Designing a nanobody against p53 and DNA damage-regulated protein 1

A phenylalanine sits at the end of a strand in p53 and DNA damage-regulated protein 1, just before a two-glycine turn. The site around it combines hydrophobic strand residues with helices bearing both nonpolar and charged side chains. All structures and binding effects here are computed estimates, with no experiment behind them.

Target: EMARDPQFVMRYMEELEQLAEDVLSDKQQIVDLDKKRNSNREALAALHKKTTAPASSQNKTWLNFGGVFLKLPKKSAITMLQSDQAELDKEISQIRDNLHNKVNKLRDAQGESDLLGYGLHPLSKAELNRVMH

Starting nanobody: QVQLQESGGGLVQAGGSLRLSCAASGRTISTYIMAWFRQTPGKEREFVAAISRSGSVTLYADSVKGRLTISRGNAKNTVSLQMNVLKPDDTAVYYCAASETFFFNSASYWGQGTQVTVSS

A model of the two together, with the target as the first chain:
Amino acid sequence: EMARDPQFVMRYMEELEQLAEDVLSDKQQIVDLDKKRNSNREALAALHKKTTAPASSQNKTWLNFGGVFLKLPKKSAITMLQSDQAELDKEISQIRDNLHNKVNKLRDAQGESDLLGYGLHPLSKAELNRVMH
Amino acid sequence: QVQLQESGGGLVQAGGSLRLSCAASGRTISTYIMAWFRQTPGKEREFVAAISRSGSVTLYADSVKGRLTISRGNAKNTVSLQMNVLKPDDTAVYYCAASETFFFNSASYWGQGTQVTVSS
């Protein structure tokens, strides 16, 4: 009888939809952060190619901050990019750990929906597997 | 979308100090490299200072080294620019900026600016 209460079913659906939204949001955030890691990796590679020049004469490089070109010491640019990479790695790892738990929660809740006869699956099994990769 | 608002500008005598603040809303600044730029009429925006996401690395334009200090309070969602030993040449509109990367092809967000005027 509780399982047939329209307000209970609606709250259940809302909670499942929220879990699904949280899962998709985390996946998108990982994708976005990984794009930043790739951009930094390319910048570091470009800066390291110039590292073979005599160190004392090769201290500045051009960078672009939001459409504004800056000429900064190469060592300072490399240090900032490396610091960014470390922080991005940590942030992605934290999101992935949380995402694992959120996916398990959603799988459990979707399975419980089947046992209750609701059949509520905001994300399919295939979609959940793709989010984890 | 992050929205940035600068404050703390004003009129100060040469040799004086000001502290600029930039409050962010919409999103936390912990995911952005933060920077200050300045602009005088008829000139392009000039880089002043930048700070990494964690705050562990700072960069300064040569013209301001030793006089200006950038810092960030990620818990307060703010970035600050402490300005000491100000010179008339420091007169400009100061802009707070946020960017995803320091290299290129990054999305960036800008505040409206705050006027700093240094009288001789």

Numbering is sequential along each chain, with no antibody scheme. That phenylalanine is target Phe65, initially contacted by the nanobody's CDR1, CDR3 and framework, while CDR2 lies along the helix carrying target Met80. Every edit is in the nanobody, and each mutant is made from the current lead and compared with it.

1. Ile33Leu in CDR1 with Thr101Ser in CDR3 leaves predicted binding about the same. Position 33 trades target Phe65 and Asp84 for Met80. Thr101 rests against target Lys36, whereas serine only grazes Ser39, Asn40 and Asn64. The new contacts may offset the old, and the starting design remains the current lead.

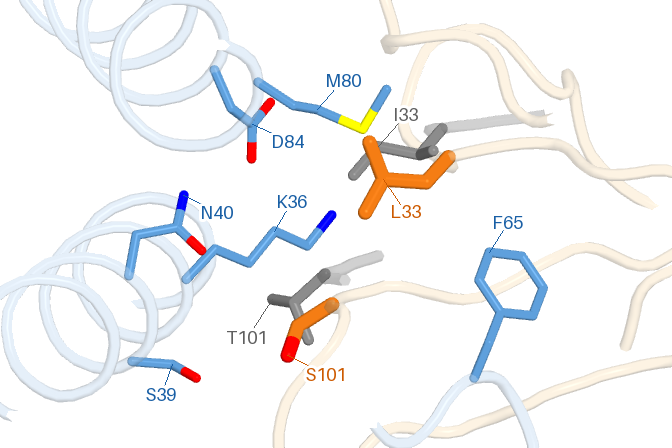
Ile33Leu and Thr101Ser near target Lys36, Phe65 and Met80, with old side chains gray, new ones orange and target residues blue. In every panel, a dashed line is a polar contact in that particular model; some don't hold up in repeat predictions, and the text doesn't count them.

2. Ala50Leu in CDR2 makes no real difference to predicted binding. Alanine hardly reaches target Met80, while leucine contacts both Met80 and Phe65. However, binder Phe47 loses target Leu72, and binder Leu59 shifts from Ser76 to Leu72. The extra bulk seems merely to redistribute packing, and Ala50 stays.

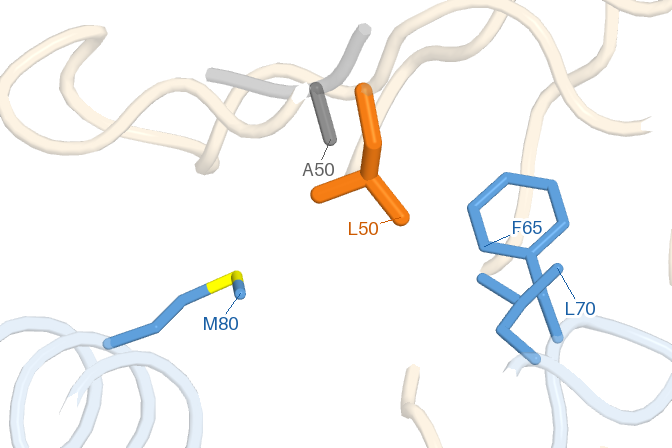
Ala50Leu with target Phe65, Leu70 and Met80.

3. Ile33Gly with Phe103Val in CDR3 gives a predicted loss. The model cannot place this mutant reliably. In the current lead, Ile33 touches target Phe65 and Asp84, while Phe103 lies against Ala43 and Leu63 and makes a backbone hydrogen bond with Asn64. Both edits remove hydrophobic surface, so either could be responsible.

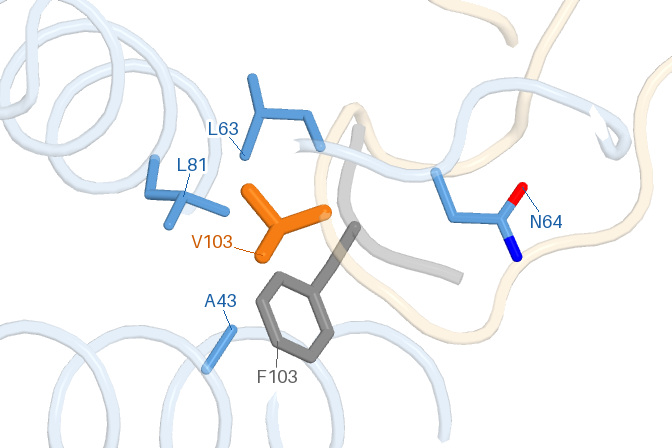
Phe103Val with target Ala43, Leu63, Asn64 and Leu81.

4. Phe102Gln in CDR3 is predicted to bind more weakly, and its position on the target is uncertain. The original ring nestles among target Leu63, Phe65, Leu70, Leu72 and Met80. A polar amide is probably a poor substitute in such greasy surroundings, so Phe102 stays.

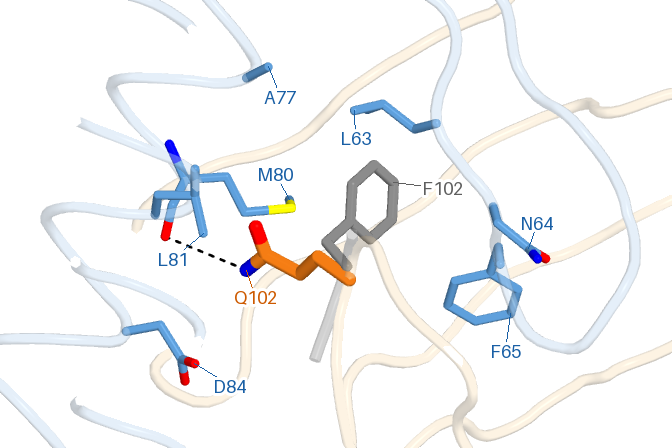
Phe102Gln with target Leu63, Phe65, Met80 and Leu81.

5. With Ile51Leu and Val57Pro in CDR2, predicted binding is essentially unchanged. Either residue at 51 only brushes target Met80, and proline keeps valine's contacts with Thr79, Met80 and Ser83. A compact nonpolar ring apparently does the same job, but neither edit is kept.

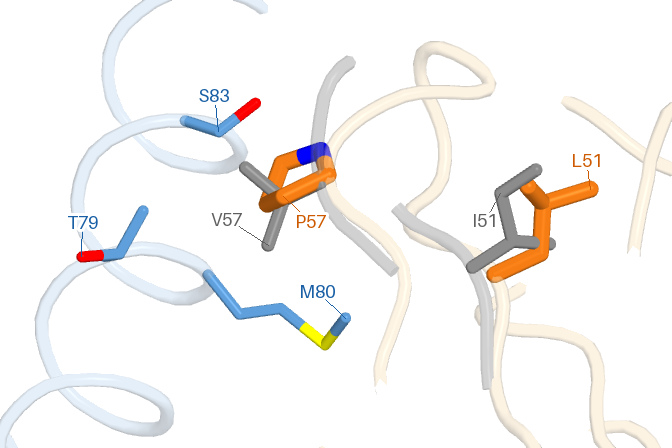
Ile51Leu and Val57Pro with target Thr79, Met80 and Ser83.

6. Ala35Val in CDR1 is about as likely to bind as the current lead, by the model. Both side chains touch target Phe65. Binder Ile33 loses that ring, while Ser52 and Arg53 gain hydrogen bonds to target Glu87. A little more bulk appears tolerable, though it is not carried forward.

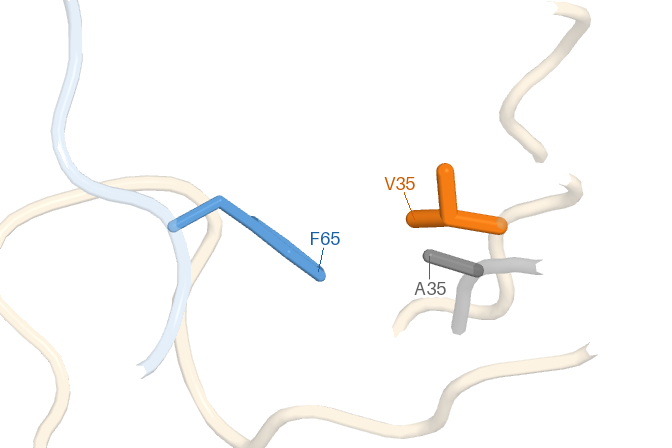
Ala35Val beside target Phe65.

7. Ser52Met in CDR2 with Phe104Ser in CDR3 brings neither a predicted gain nor a loss. Methionine meets target Met80 as serine does, and position 104 stays at the fringe of Ser39 and Asn64. That ring seems to contribute little in this pose. The current lead stands.

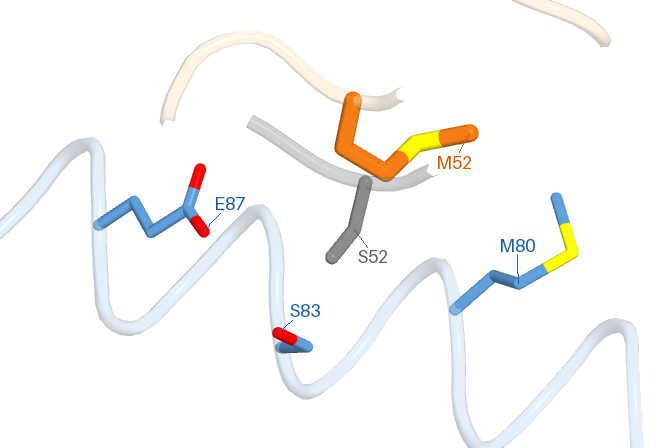
Ser52Met with target Met80, Ser83 and Glu87.

8. Ser52Asn with Leu59Ile, both in CDR2, is predicted to bind more tightly. Asparagine keeps target Met80 and adds hydrogen bonds to Ser83 and Glu87, which suits a longer side chain able to both donate and accept. Ile59 retains Ser76 and Met80 and adds Leu72. This mutant alone cannot divide the credit, and both edits enter the current lead.

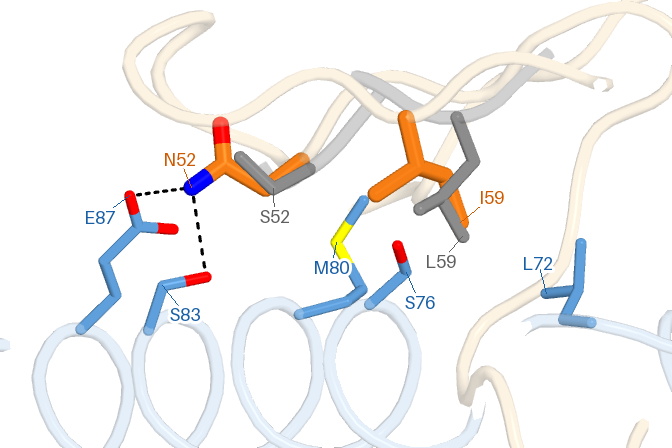
Ser52Asn and Leu59Ile with target Leu72, Met80, Ser83 and Glu87.

9. Asn52Lys with Arg53Tyr in CDR2 produces a large predicted loss. No dependable pose emerges. The edits remove both the asparagine that bonds to target Ser83 and Glu87 and the arginine that forms a salt bridge with Asp84. Disrupting this polar network is a plausible cause, though neither edit can be singled out.

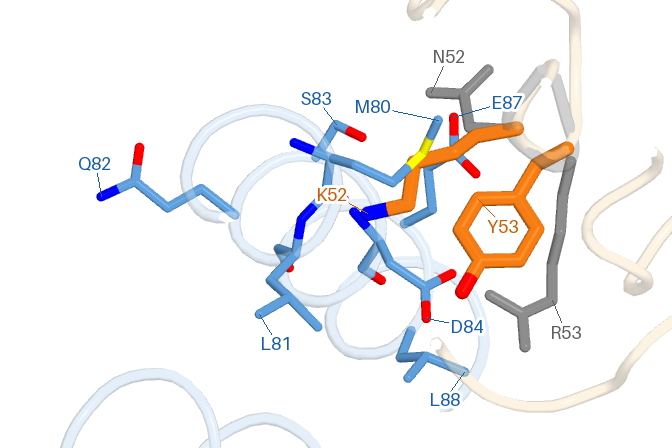
Asn52Lys and Arg53Tyr, laid onto the earlier design's pose, with target Ser83, Asp84 and Glu87.

10. Val57Ile reduces predicted binding. Valine touches target Met80 and Ser83, while isoleucine keeps only Met80. Binder Arg53 gains a salt bridge with target Glu91, so the contacts do not fully explain the drop. Val57 stays.

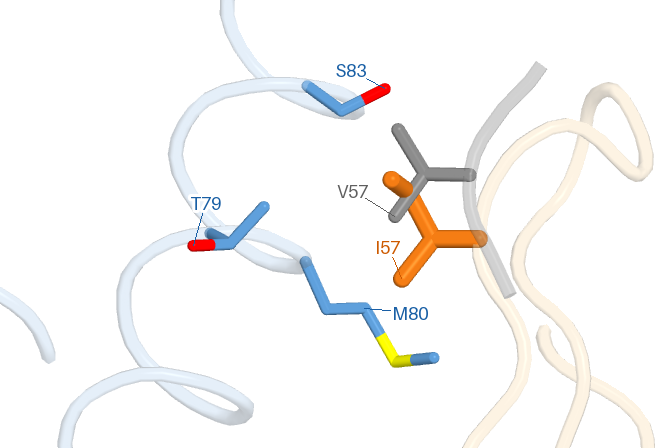
Val57Ile with target Thr79, Met80 and Ser83.

11. Ala97Met in CDR3 yields a predicted gain. Alanine scarcely reaches target Phe65, but methionine packs against it, and framework Phe47 now joins in. Binder Phe104 also picks up target Ala43, although Phe102 loses Leu72. The flexible nonpolar chain probably fills spare room beside the ring, and Met97 joins the current lead.

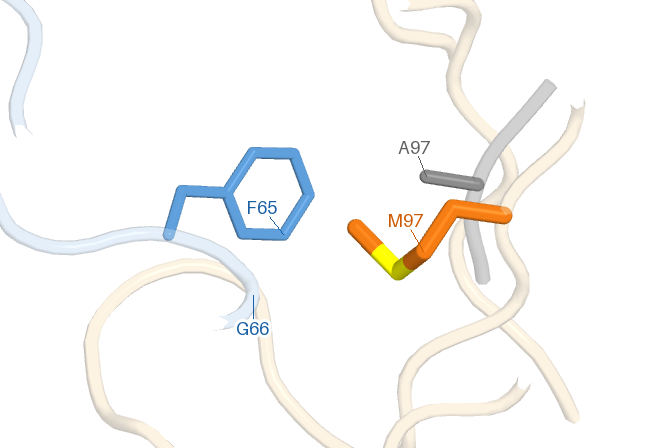
Ala97Met with target Phe65 and Gly66.

12. Arg53Gln with Val57Ile leaves predicted binding roughly level. Glutamine replaces the salt bridge to target Asp84 with a hydrogen bond, touches Glu87 and removes a positive charge near Lys36. Ile57 contacts Thr79 as well as Met80, but binder Asn52 and Ser54 lose their bonds to Glu87. Glutamine may offset the cost of isoleucine seen earlier, although the background also differs. Neither edit is kept.

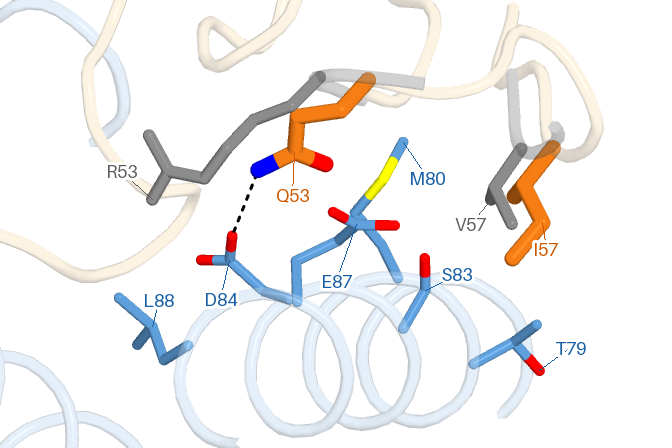
Arg53Gln and Val57Ile with target Thr79, Met80, Asp84 and Glu87.

13. Ser99Met in CDR3 is predicted to bind much more weakly. Both residues contact target Phe65. Binder Ile59 loses Leu72 and Trp110 loses Gly66, while Phe37 gains Leu70 and Phe102 gains Ala77 and Leu81. These shifts hardly account for so large a drop, but a second methionine near Met97 may crowd the ring. Ser99 stays.

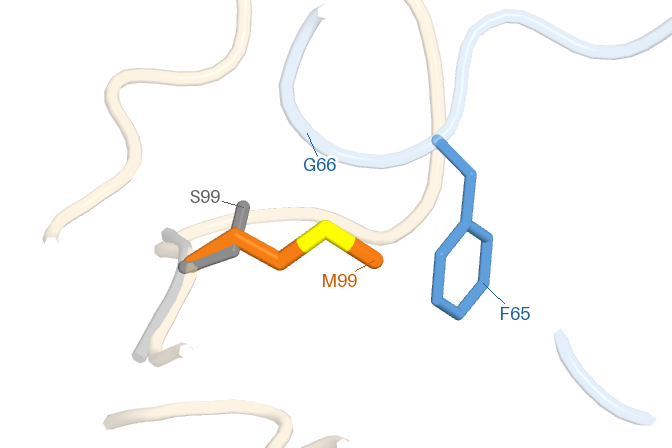
Ser99Met with target Phe65 and Gly66.

14. Ile59Leu, a reversion, leaves predicted binding much as it is. Leucine keeps target Leu72 and Met80 but lets go of Ser76. Either isomer seems adequate, which suggests that Asn52 supplied most of the predicted gain in mutant 8. The current lead retains Ile59.

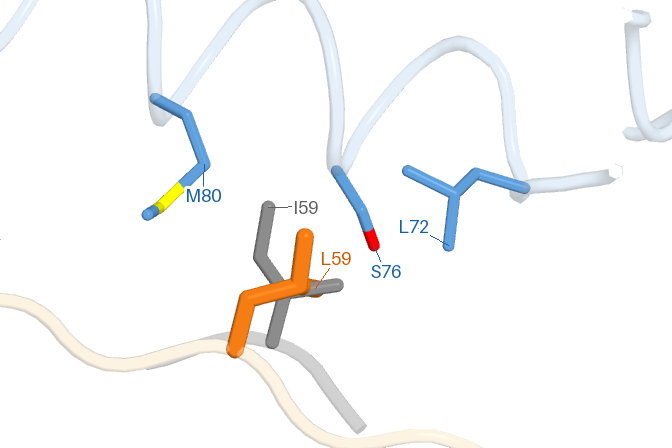
Ile59Leu with target Leu72, Ser76 and Met80.

15. With Thr101Glu, predicted binding is improved. Glutamate keeps the contact with target Lys36 and adds a hydrogen bond to Ser39. Its negative charge may also suit the lysine, though no salt bridge is modelled. Binder Phe102 gains Leu72, Ala77 and Leu81, but it does so in mutant 12 without a net benefit, making the new polar contact the likelier explanation. Glu101 is carried forward.

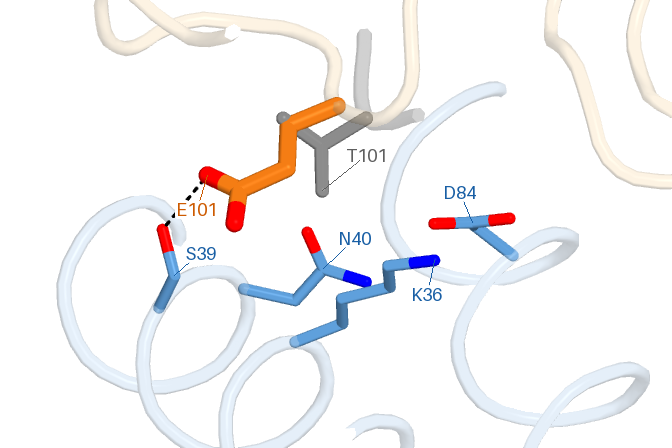
Thr101Glu with target Lys36, Ser39 and Asn40.

16. Ala35Met is far less likely to bind, by the model. Methionine still touches target Phe65, but binder Ile33, Phe37 and Phe47 all lose that ring. Valine is tolerated in mutant 6, so the longer chain probably displaces its neighbors, especially with Met97 now present. Ala35 stays.

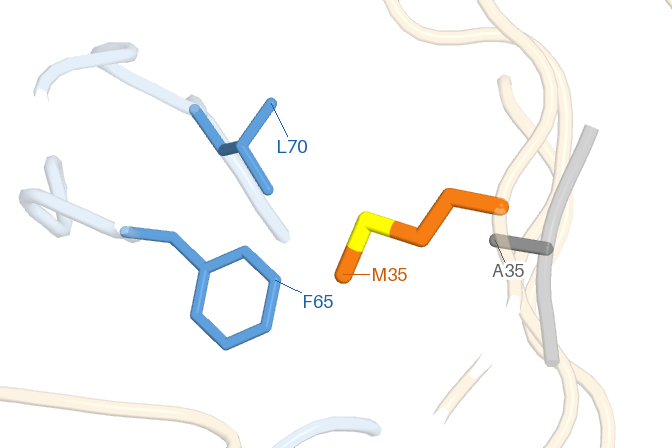
Ala35Met with target Phe65 and Leu70.

The best design overall is mutant 15, carrying Ser52Asn, Leu59Ile, Ala97Met and Thr101Glu. It is predicted to bind much more tightly than the start, with moderate confidence in the modelled interface.

Final nanobody: QVQLQESGGGLVQAGGSLRLSCAASGRTISTYIMAWFRQTPGKEREFVAAINRSGSVTIYADSVKGRLTISRGNAKNTVSLQMNVLKPDDTAVYYCMASEEFFFNSASYWGQGTQVTVSS

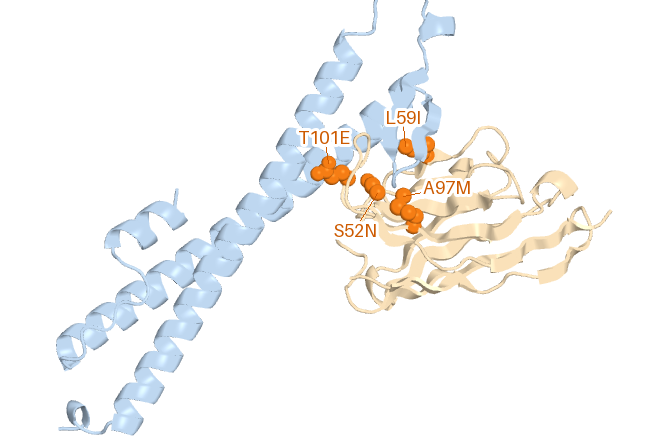
The final complex, with the target pale blue, the nanobody pale orange and side chains that differ from the start as orange spheres.

The predictions favor a closely fitted, largely nonpolar enclosure for target Phe65, with Met97 alongside binder Ile33, Phe37 and Phe47 and small residues at 35 and 99. They favor Phe102 in the hydrophobic patch around target Leu63, Leu72 and Met80. Phe103 by Ala43 and Leu63 looks worth keeping, though it is never changed alone. Along the Met80 helix, valine or proline suits binder position 57, and either leucine or isoleucine suits 59.

At the polar edges, the model favors Asn52 facing target Ser83 and Glu87, an arginine or possibly glutamine at 53 facing Asp84, and Glu101 beside Lys36 and Ser39. It disfavors methionine at 35 or 99, glutamine at 102, Val57Ile alone, shrinking 33 and 103 together, and pairing Lys52 with Tyr53.